Designing a minibinder against a Flavobacteriia membrane-binding protein

The target, a membrane-binding protein from Flavobacteriia (possibly one domain of it): MKALMTICGLLFLSFGFAQEVKPTAEEIAPDTYRVKYYHDNGKVMHEGNYVDGKSNGLWKSYDENGGLIAEGSFKDGKKAGLWNFYKGNEVSSVSYEDNTIAEVKKFYTNNLAVK

The starting binder, 75 residues long: SVDAMVKAAKEGSEAFNKWLQDNLSPGQQMKLMSVVVFYMETGNEEEILKEIREASWMEPDMKKMALEFIKKLRQ

Modelled complex:
């Protein structure tokens, strides 16, 4: 299936046939859209902004119970800054520089706030 | 395709991230990267495959792609 390489097949998940709750997009400023994707249960799955058609600013992803699983920023469609990935009490922090991973660190919350 | 994603990953983080950028939504990238980052830290393929299979927060099509990616990355 050569179509497996196409962006359309993979992007099908974002507004695809199988989704029961359609994504929303709201223009919040000129050429700036706030977008939310939803789990089948109606809770937010991903949220963030597009500016001039490219992901920009803070994006977050959540599990079906509303638990944060990942957060990080985009700049002109490229990953930038500090990204955090959550699993239980573990936090994996990835530092991006120009869409390239510069550093990866692991932390444990262990009932302490990560700041 | 997954084969193209594997090739990009083996070329380095810049190529991998560009492939993700070109082929996945921001949210999909975040979910896949959570798996990839965890795999990089543990190195235990069986544990990561189990995590993917059990991830209620990941869509079925995304799970299939992630499972295939992890399995092929070792080849």
């Amino acid at each position: 299936m050569k179509a497996l390489m196409t962006i359309c097949g993979l992007l099908f998940l974002s507004f695809g046939f199988a989704q029961e709750v359609k994504p929303t997009a709201e223009e919040i400023a000129p050429d700036t859209y706030r977008v939310k994707y939803y789990h089948d249960n109606g809770k937010v799955m991903h949220e963030g902004n597009y500016v001039d058609g490219k992901s920009n600013g803070l994006w977050k992803s959540y599990d079906e119970n509303g638990g944060l699983i990942a957060e990080g920023s985009f700049k002109d469609g490229k990953k930038a800054g500090l990204w955090n990935f959550y699993k239980g009490n573990e936090v994996s922090s990835v530092s991006y520089e120009d869409n390239t991973i510069a550093e990866v660190k692991k932390f444990y919350t262990n009932n302490l706030a990560v700041k | 395709s997954v084969d193209a994603m594997v090739k990009a990953a083996k070329e380095g983080s810049e190529a991998f991230n560009k492939w993700l950028q070109d082929n996945l939504s921001p949210g999909q990238q975040m979910k896949l990267m959570s798996v990839v980052v965890f795999y990089m830290e543990t190195g235990n393929e069986e544990e990561i495959l189990k995590e993917i299979r059990e991830a209620s927060w990941m869509e079925p099509d995304m799970k299939k792609m992630a499972l295939e990616f992890i399995k092929k990355l070792r080849q």

The site lies mostly on the target's strands. Binder helix 3 lays P26, M30, M33 and V37 across a nonpolar surface that includes target Y50, W59, F74, W83, F85 and V94. Helix 2 meets a more polar edge around target N99, and helix 4 reaches target K87. All structures and binding effects here are computed, and none is an experimental finding. Each variant is made from the best design so far, called the parent, and is compared with it.

1. Q: Is the variant with E14K and K18T predicted to bind better than the parent, worse, or the same? A: Better, and it becomes the parent. Both old side chains only graze the target. Now binder K14 forms a salt bridge with target D98, and binder T18 a hydrogen bond with target N99. Replacing a negative charge with a positive one near an aspartate plausibly helps, though neither change is tested alone.

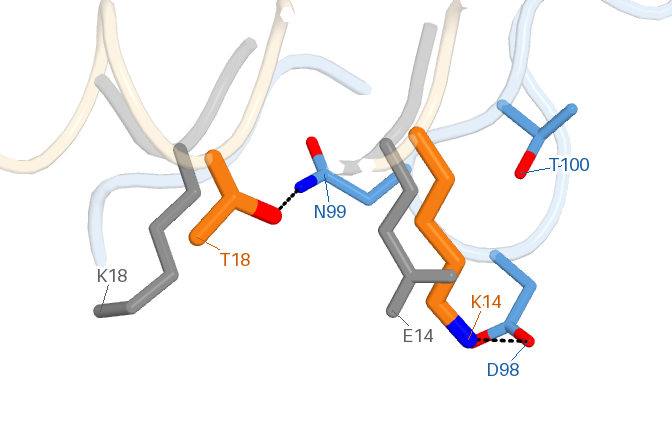
E14K and K18T beside target D98, N99 and T100, with old side chains gray, new ones orange and target residues blue. The close-ups each come from a single predicted structure, whose polar contacts are dashed; the text follows the consensus of the predictions, so the two can differ.

2. Q: What is the verdict on S34K, F38G and M62I: a help, a hindrance, or neither for predicted binding? A: Neither, really, so the parent stays. Binder S34 rests on target F85, while K34 also reaches target I69 and hydrogen-bonds to the backbone of Y86. Glycine at 38 gives up the ring that lies against target K87, and position 62 makes no lasting contact either way. A gain and a loss may be cancelling.

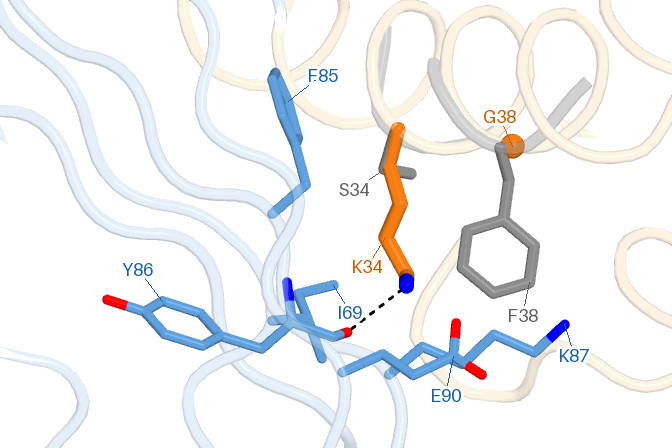
S34K and F38G with target I69, F85, Y86 and K87.

3. Q: Suppose L20Q and S25E are introduced. What happens to binding? A: It is predicted to improve, and both are kept. Binder L20 only brushes target K79, whereas the amide of Q20 accepts a hydrogen bond from it. The longer E25 reaches target Y37 from a previously idle loop position. Binder N17 also gains a hydrogen bond to target K79, while binder Q29 stops leaning on it. Polar partners seem to suit this lysine.

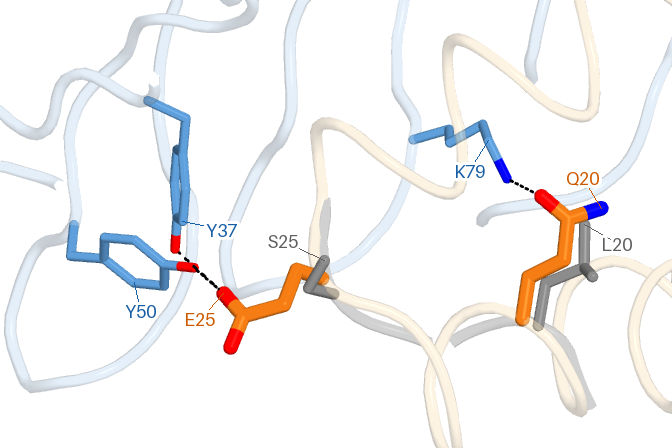
S25E and L20Q with target Y37, Y50 and K79.

4. Q: A quick check on S13L with T42E: gain, loss, or wash? A: A predicted loss, so neither is kept. Binder S13 hydrogen-bonds to the backbone of target I101, which a leucine side chain cannot do. Position 42, formerly out of contact, now puts a negative charge near target E90. The missing bond, the repulsion or both could be responsible.

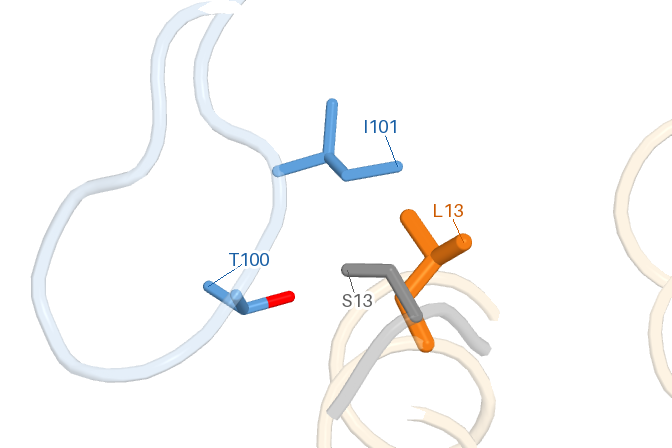
S13L with target T100 and I101.

5. Q: Is W57Y worth synthesizing if the goal is tighter binding? A: Yes, going by the prediction, and it joins the parent. The tryptophan touches the target in the starting design but has no stable hold by this stage. Tyrosine settles against target D63 and I69, perhaps because a smaller ring with a hydroxyl suits this partly polar patch. Elsewhere, binder E47 gains a salt bridge with target K87, and binder N17 loses its bond to target K79.

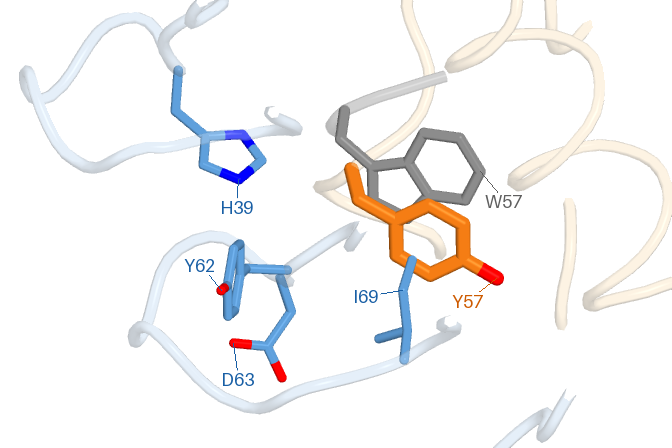
W57Y near target D63 and I69, with the old binder laid onto the new pose.

6. Q: How is predicted binding affected by K14A, N17H, E41N and E47P? A: Very negatively, and the parent stays. Binder A14 and P47 give up the salt bridges to target D98 and K87, respectively, and proline may also strain helix 4. Binder H17 still bonds to target N99 and now lies against Y96 and I101, while binder N41 retains the hydrogen bond to target S92. The lost charge pairs are plausible causes, but neither is isolated.

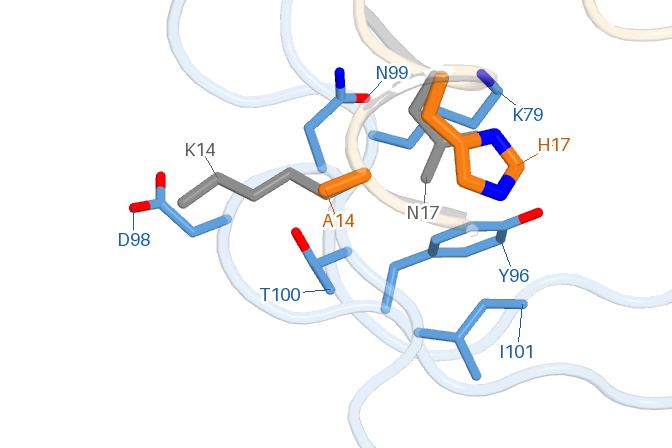
N17H and K14A with target Y96, D98, N99 and I101.

7. Q: With G27N and E41D, is modelled binding better, worse, or the same? A: Worse, so both are dropped. Binder N27 rests against target H46, which glycine hardly reaches. The shorter D41 touches target K106 but loses the hydrogen bond to target S92, while staying near the negative charge of E90. Aspartate may keep glutamate's drawback without its reach, although N27 could share the blame.

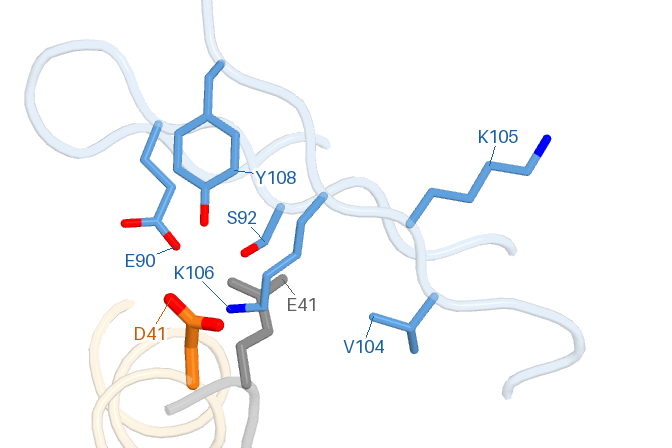
E41D with target E90, S92 and K106.

8. Q: Are S13P and E41G a help, a hindrance, or neither? A: A hindrance to predicted binding, and the parent stands. Binder P13 still touches target I101 but has no hydroxyl to bond with its backbone. Binder G41 escapes the like charge of target E90 at the cost of the bond to S92. Both replacements can also destabilize a helix, which may add to the damage.

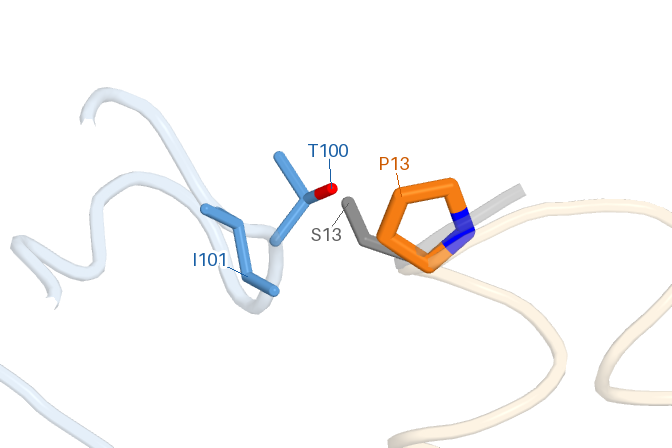
S13P with target T100 and I101.

9. Q: Suppose the binder takes on N17E, K31I and S34K. What happens to binding? A: It is expected to improve, and all three carry forward. Binder position 17 trades a bond to the backbone of target N99 for a salt bridge with K79 and a hydrogen bond to Y96, both natural partners for a carboxylate. Position 31 shifts from target M45 to H46. Binder K34 again lies along target I69 and F85, which serine only skims, and bonds to the Y86 backbone. Together these apparently outweigh contacts lost by binder S13, K14 and T18.

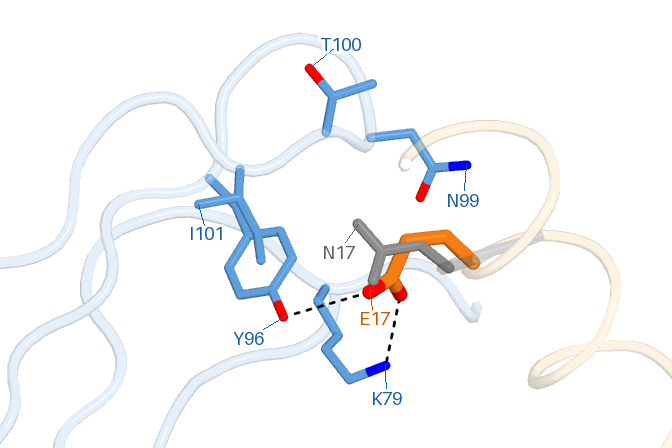
N17E with target K79, Y96 and N99.

10. Q: M30V, T42S, I48T and E59T together: gain, loss, or wash? A: A computed gain, making this the parent. Binder M30 spreads over target W59, K60, A70, E71 and W83, whereas the compact V30 sits on the rings of F74 and W83. Position 59 stays against target M45, and positions 42 and 48 remain off the interface. Binder S56 gains a backbone hydrogen bond with target E64, and binder K14 recovers its salt bridge. The smaller valine may let the binder seat better, but the credit belongs to the set.

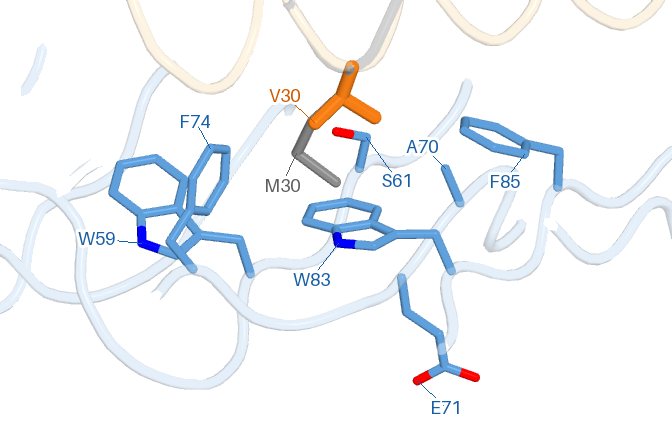
M30V with target W59, A70, F74 and W83.

11. Q: Is L24W worth making for tighter binding? A: No, it is predicted to bind far worse and is discarded. Neither leucine nor tryptophan holds onto the target from this loop, so direct contacts do not explain the result. Binder S13, K14 and S56 lose contacts with target T100, D98 and E64, respectively, suggesting that the bulky ring disturbs the binder's shape or seating.

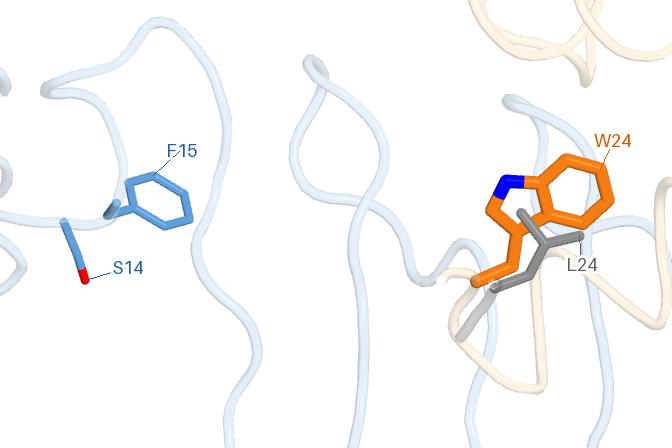
L24W with target S14 and F15.

12. Q: How do E25W, P26I and E41D affect predicted binding? A: Very negatively, and none is kept. In the parent, E25 hydrogen-bonds to target Y37, P26 nestles among target Y50, S55, W59 and F74, and E41 bonds to target S92. The variant cannot be placed reliably on the target, so its contacts are unknown. Disturbing these footholds together may be too much.

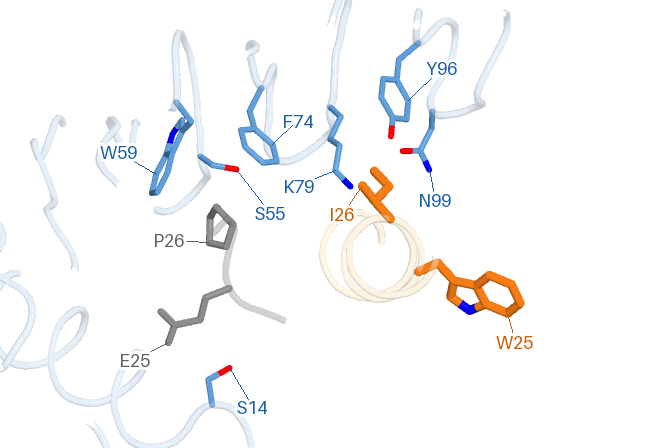
P26I and E25W laid onto the parent's pose, with target S55, W59 and F74.

13. Q: Is V37K better than the parent, worse, or the same? A: Far worse in predicted binding, so valine stays. Binder V37 sits against the nonpolar side chains of target F85 and V94. No trustworthy pose emerges with lysine, but the likely difficulty is burying a long, charged side chain where a small hydrophobic one fits.

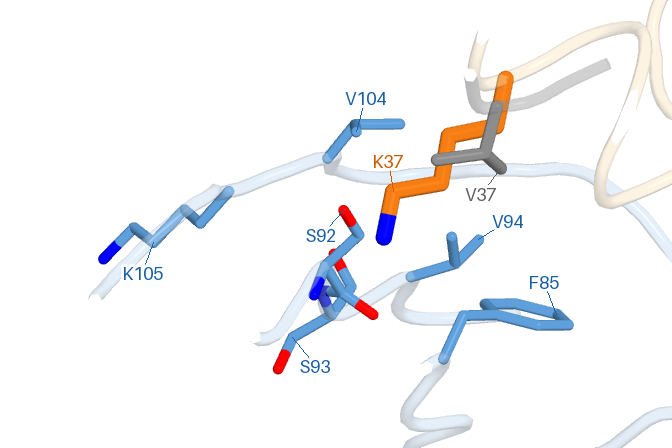
V37K laid onto the parent's pose, with target F85 and V94.

14. Q: What is the verdict on G27S with Q29D: help, hindrance, or neither? A: A severe hindrance in the prediction, and the parent is unchanged. Binder G27 only skims target H46 and W59, while binder Q29 hydrogen-bonds to target K79. Aspartate might seem a good partner for that lysine, but the variant's placement is too uncertain to show any pairing. It may be too short, or serine may crowd the space that glycine leaves.

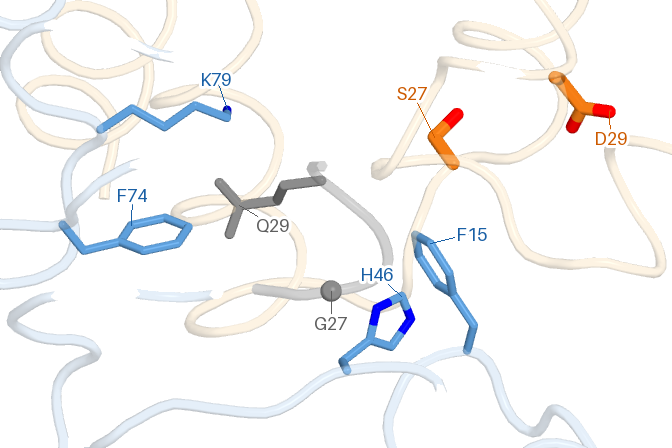
Q29D and G27S laid onto the parent's pose, with target H46, F74 and K79.

15. Q: Suppose F38D is introduced. What happens to binding? A: It is predicted to weaken, so phenylalanine remains. The ring of binder F38 lies against target K87, whereas aspartate hardly meets that lysine and forms no salt bridge. Binder S13 also loses its bond to target I101. A lysine has a long hydrocarbon stem as well as a charge, and from this position covering it seems more useful than offering an acid.

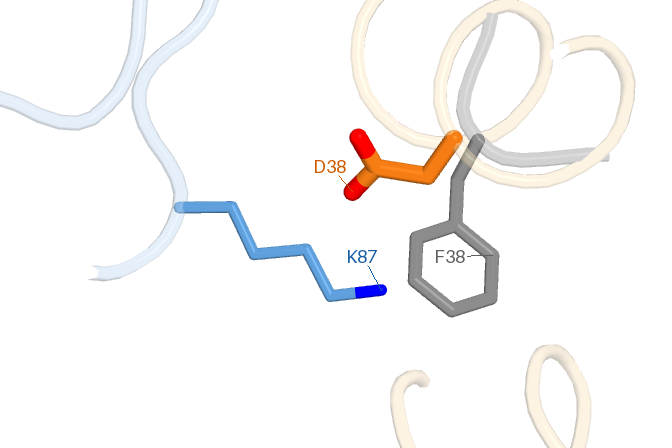
F38D with target K87.

16. Q: A quick check on E25M with E51W: gain, loss, or wash? A: A large predicted loss, and both are dropped. Binder E25 hydrogen-bonds to target Y37, and binder E51 forms a salt bridge with target K87. The hydrophobic replacements lack the carboxylates behind those interactions, which may explain the loss. With no dependable pose for the variant, its own contacts cannot be read.

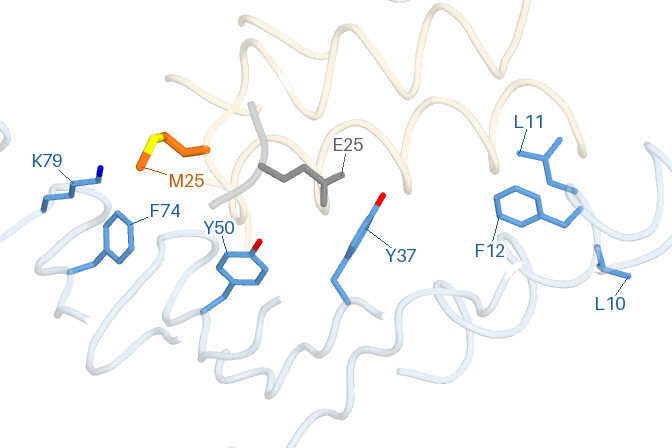
E25M with target Y37, Y50 and F74.

17. Q: Is a variant with T18Q, Q20E, K34L and E41T worth synthesizing? A: No, its modelled binding is far worse, and the parent stays. Binder E20 turns a hydrogen bond with target K79 into a salt bridge, and binder T41 bonds to target K106 instead of S92. However, binder Q18 loses the bond to target N99, and binder L34 still covers target I69 and F85 but cannot bond to the Y86 backbone. Binder K14 and S56 lose polar contacts too. The new interactions apparently fail to repay these losses.

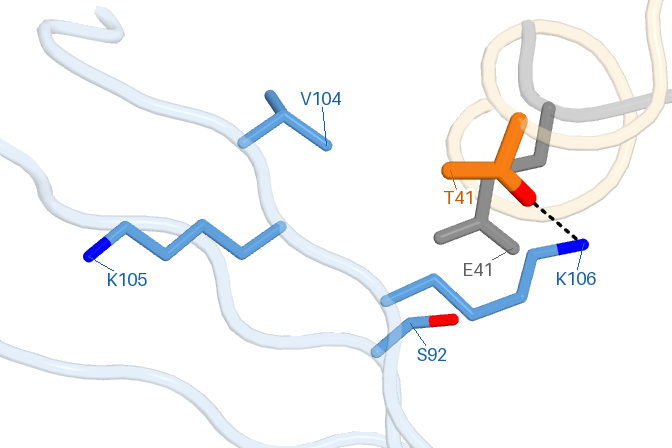
E41T with target S92 and K106.

18. Q: How is binding affected by L24M and Q28W? A: Negatively, by prediction, so neither carries forward. Binder position 24 stays out of contact. Binder Q28 only brushes target H46, while W28 lies against target F17 and M45 and hydrogen-bonds to S14. Binder T59 loses its hold on target M45, perhaps displaced by the ring. The contacts do not clearly explain the decline, and the change at 24 may contribute.

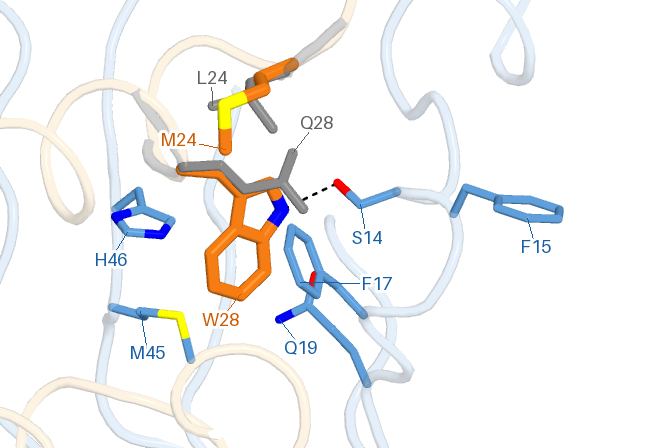
Q28W and L24M with target S14, F17, M45 and H46.

19. Q: Is E41M predicted to bind better than the parent, worse, or the same? A: Far worse, so glutamate stays. Binder E41 hydrogen-bonds to target S92 and rests against K106, while the variant has no reliable placement. Methionine offers similar length without the carboxylate, so this single change suggests that the polar, charged tip matters.

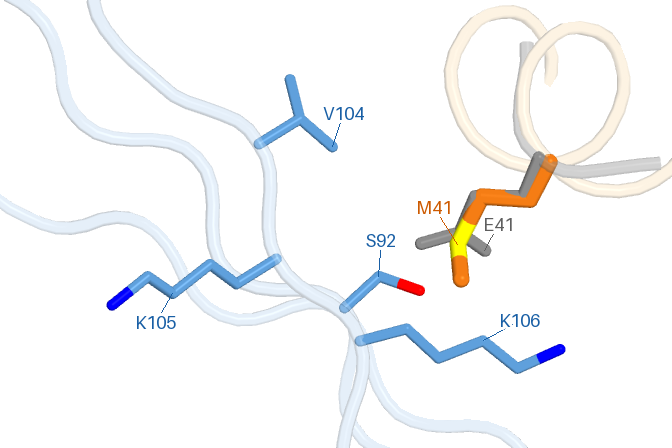
E41M laid onto the parent's pose, with target S92 and K106.

The best design overall is variant 10, which carries E14K, N17E, K18T, L20Q, S25E, M30V, K31I, S34K, T42S, I48T, W57Y and E59T. It is predicted to bind far better than the start, and its interface is modelled with confidence.

Its sequence: SVDAMVKAAKEGSKAFETWQQDNLEPGQQVILMKVVVFYMESGNEEETLKEIREASYMTPDMKKMALEFIKKLRQ

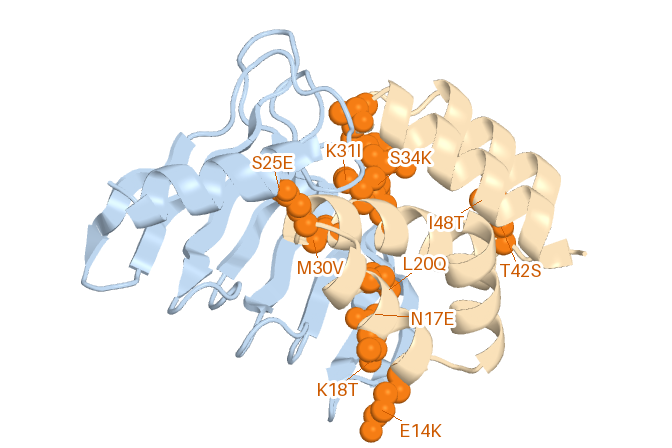
The whole final complex, with the target pale blue, the binder pale orange and side chains that differ from the start as orange spheres.

The predictions favor a binder with a nonpolar center on helix 3: proline at 26 among target Y50, W59 and F74, valine at 30 on target F74 and W83, methionine at 33 on target F85, and valine at 37 on target F85 and V94. Nearby, they favor phenylalanine at 38 against target K87 and tyrosine at 57 against target D63 and I69.

Around that center, they favor polar side chains long enough to meet their partners. These are glutamate at 41 for target S92, lysine at 34 for the target's Y86 backbone, glutamate at 17 and glutamines at 20 and 29 for target K79, and lysine at 14 for target D98. Serine at 13, threonine at 18 and glutamates at 25 and 51 serve target I101, N99, Y37 and K87, respectively. Among these interface positions, single changes support the choices at 37, 38, 41 and 57, while the rest rely on grouped changes or modelled contacts alone.

The predictions disfavor lysine at 37, aspartate at 38 and tryptophan at 24, even though 24 has no lasting contact with the target. Every variant that replaces binder S13 or E41 also fares worse. On this target, they favor preserving the existing hydrogen bonds and close nonpolar fit over trading them for extra bulk or a new charge pair.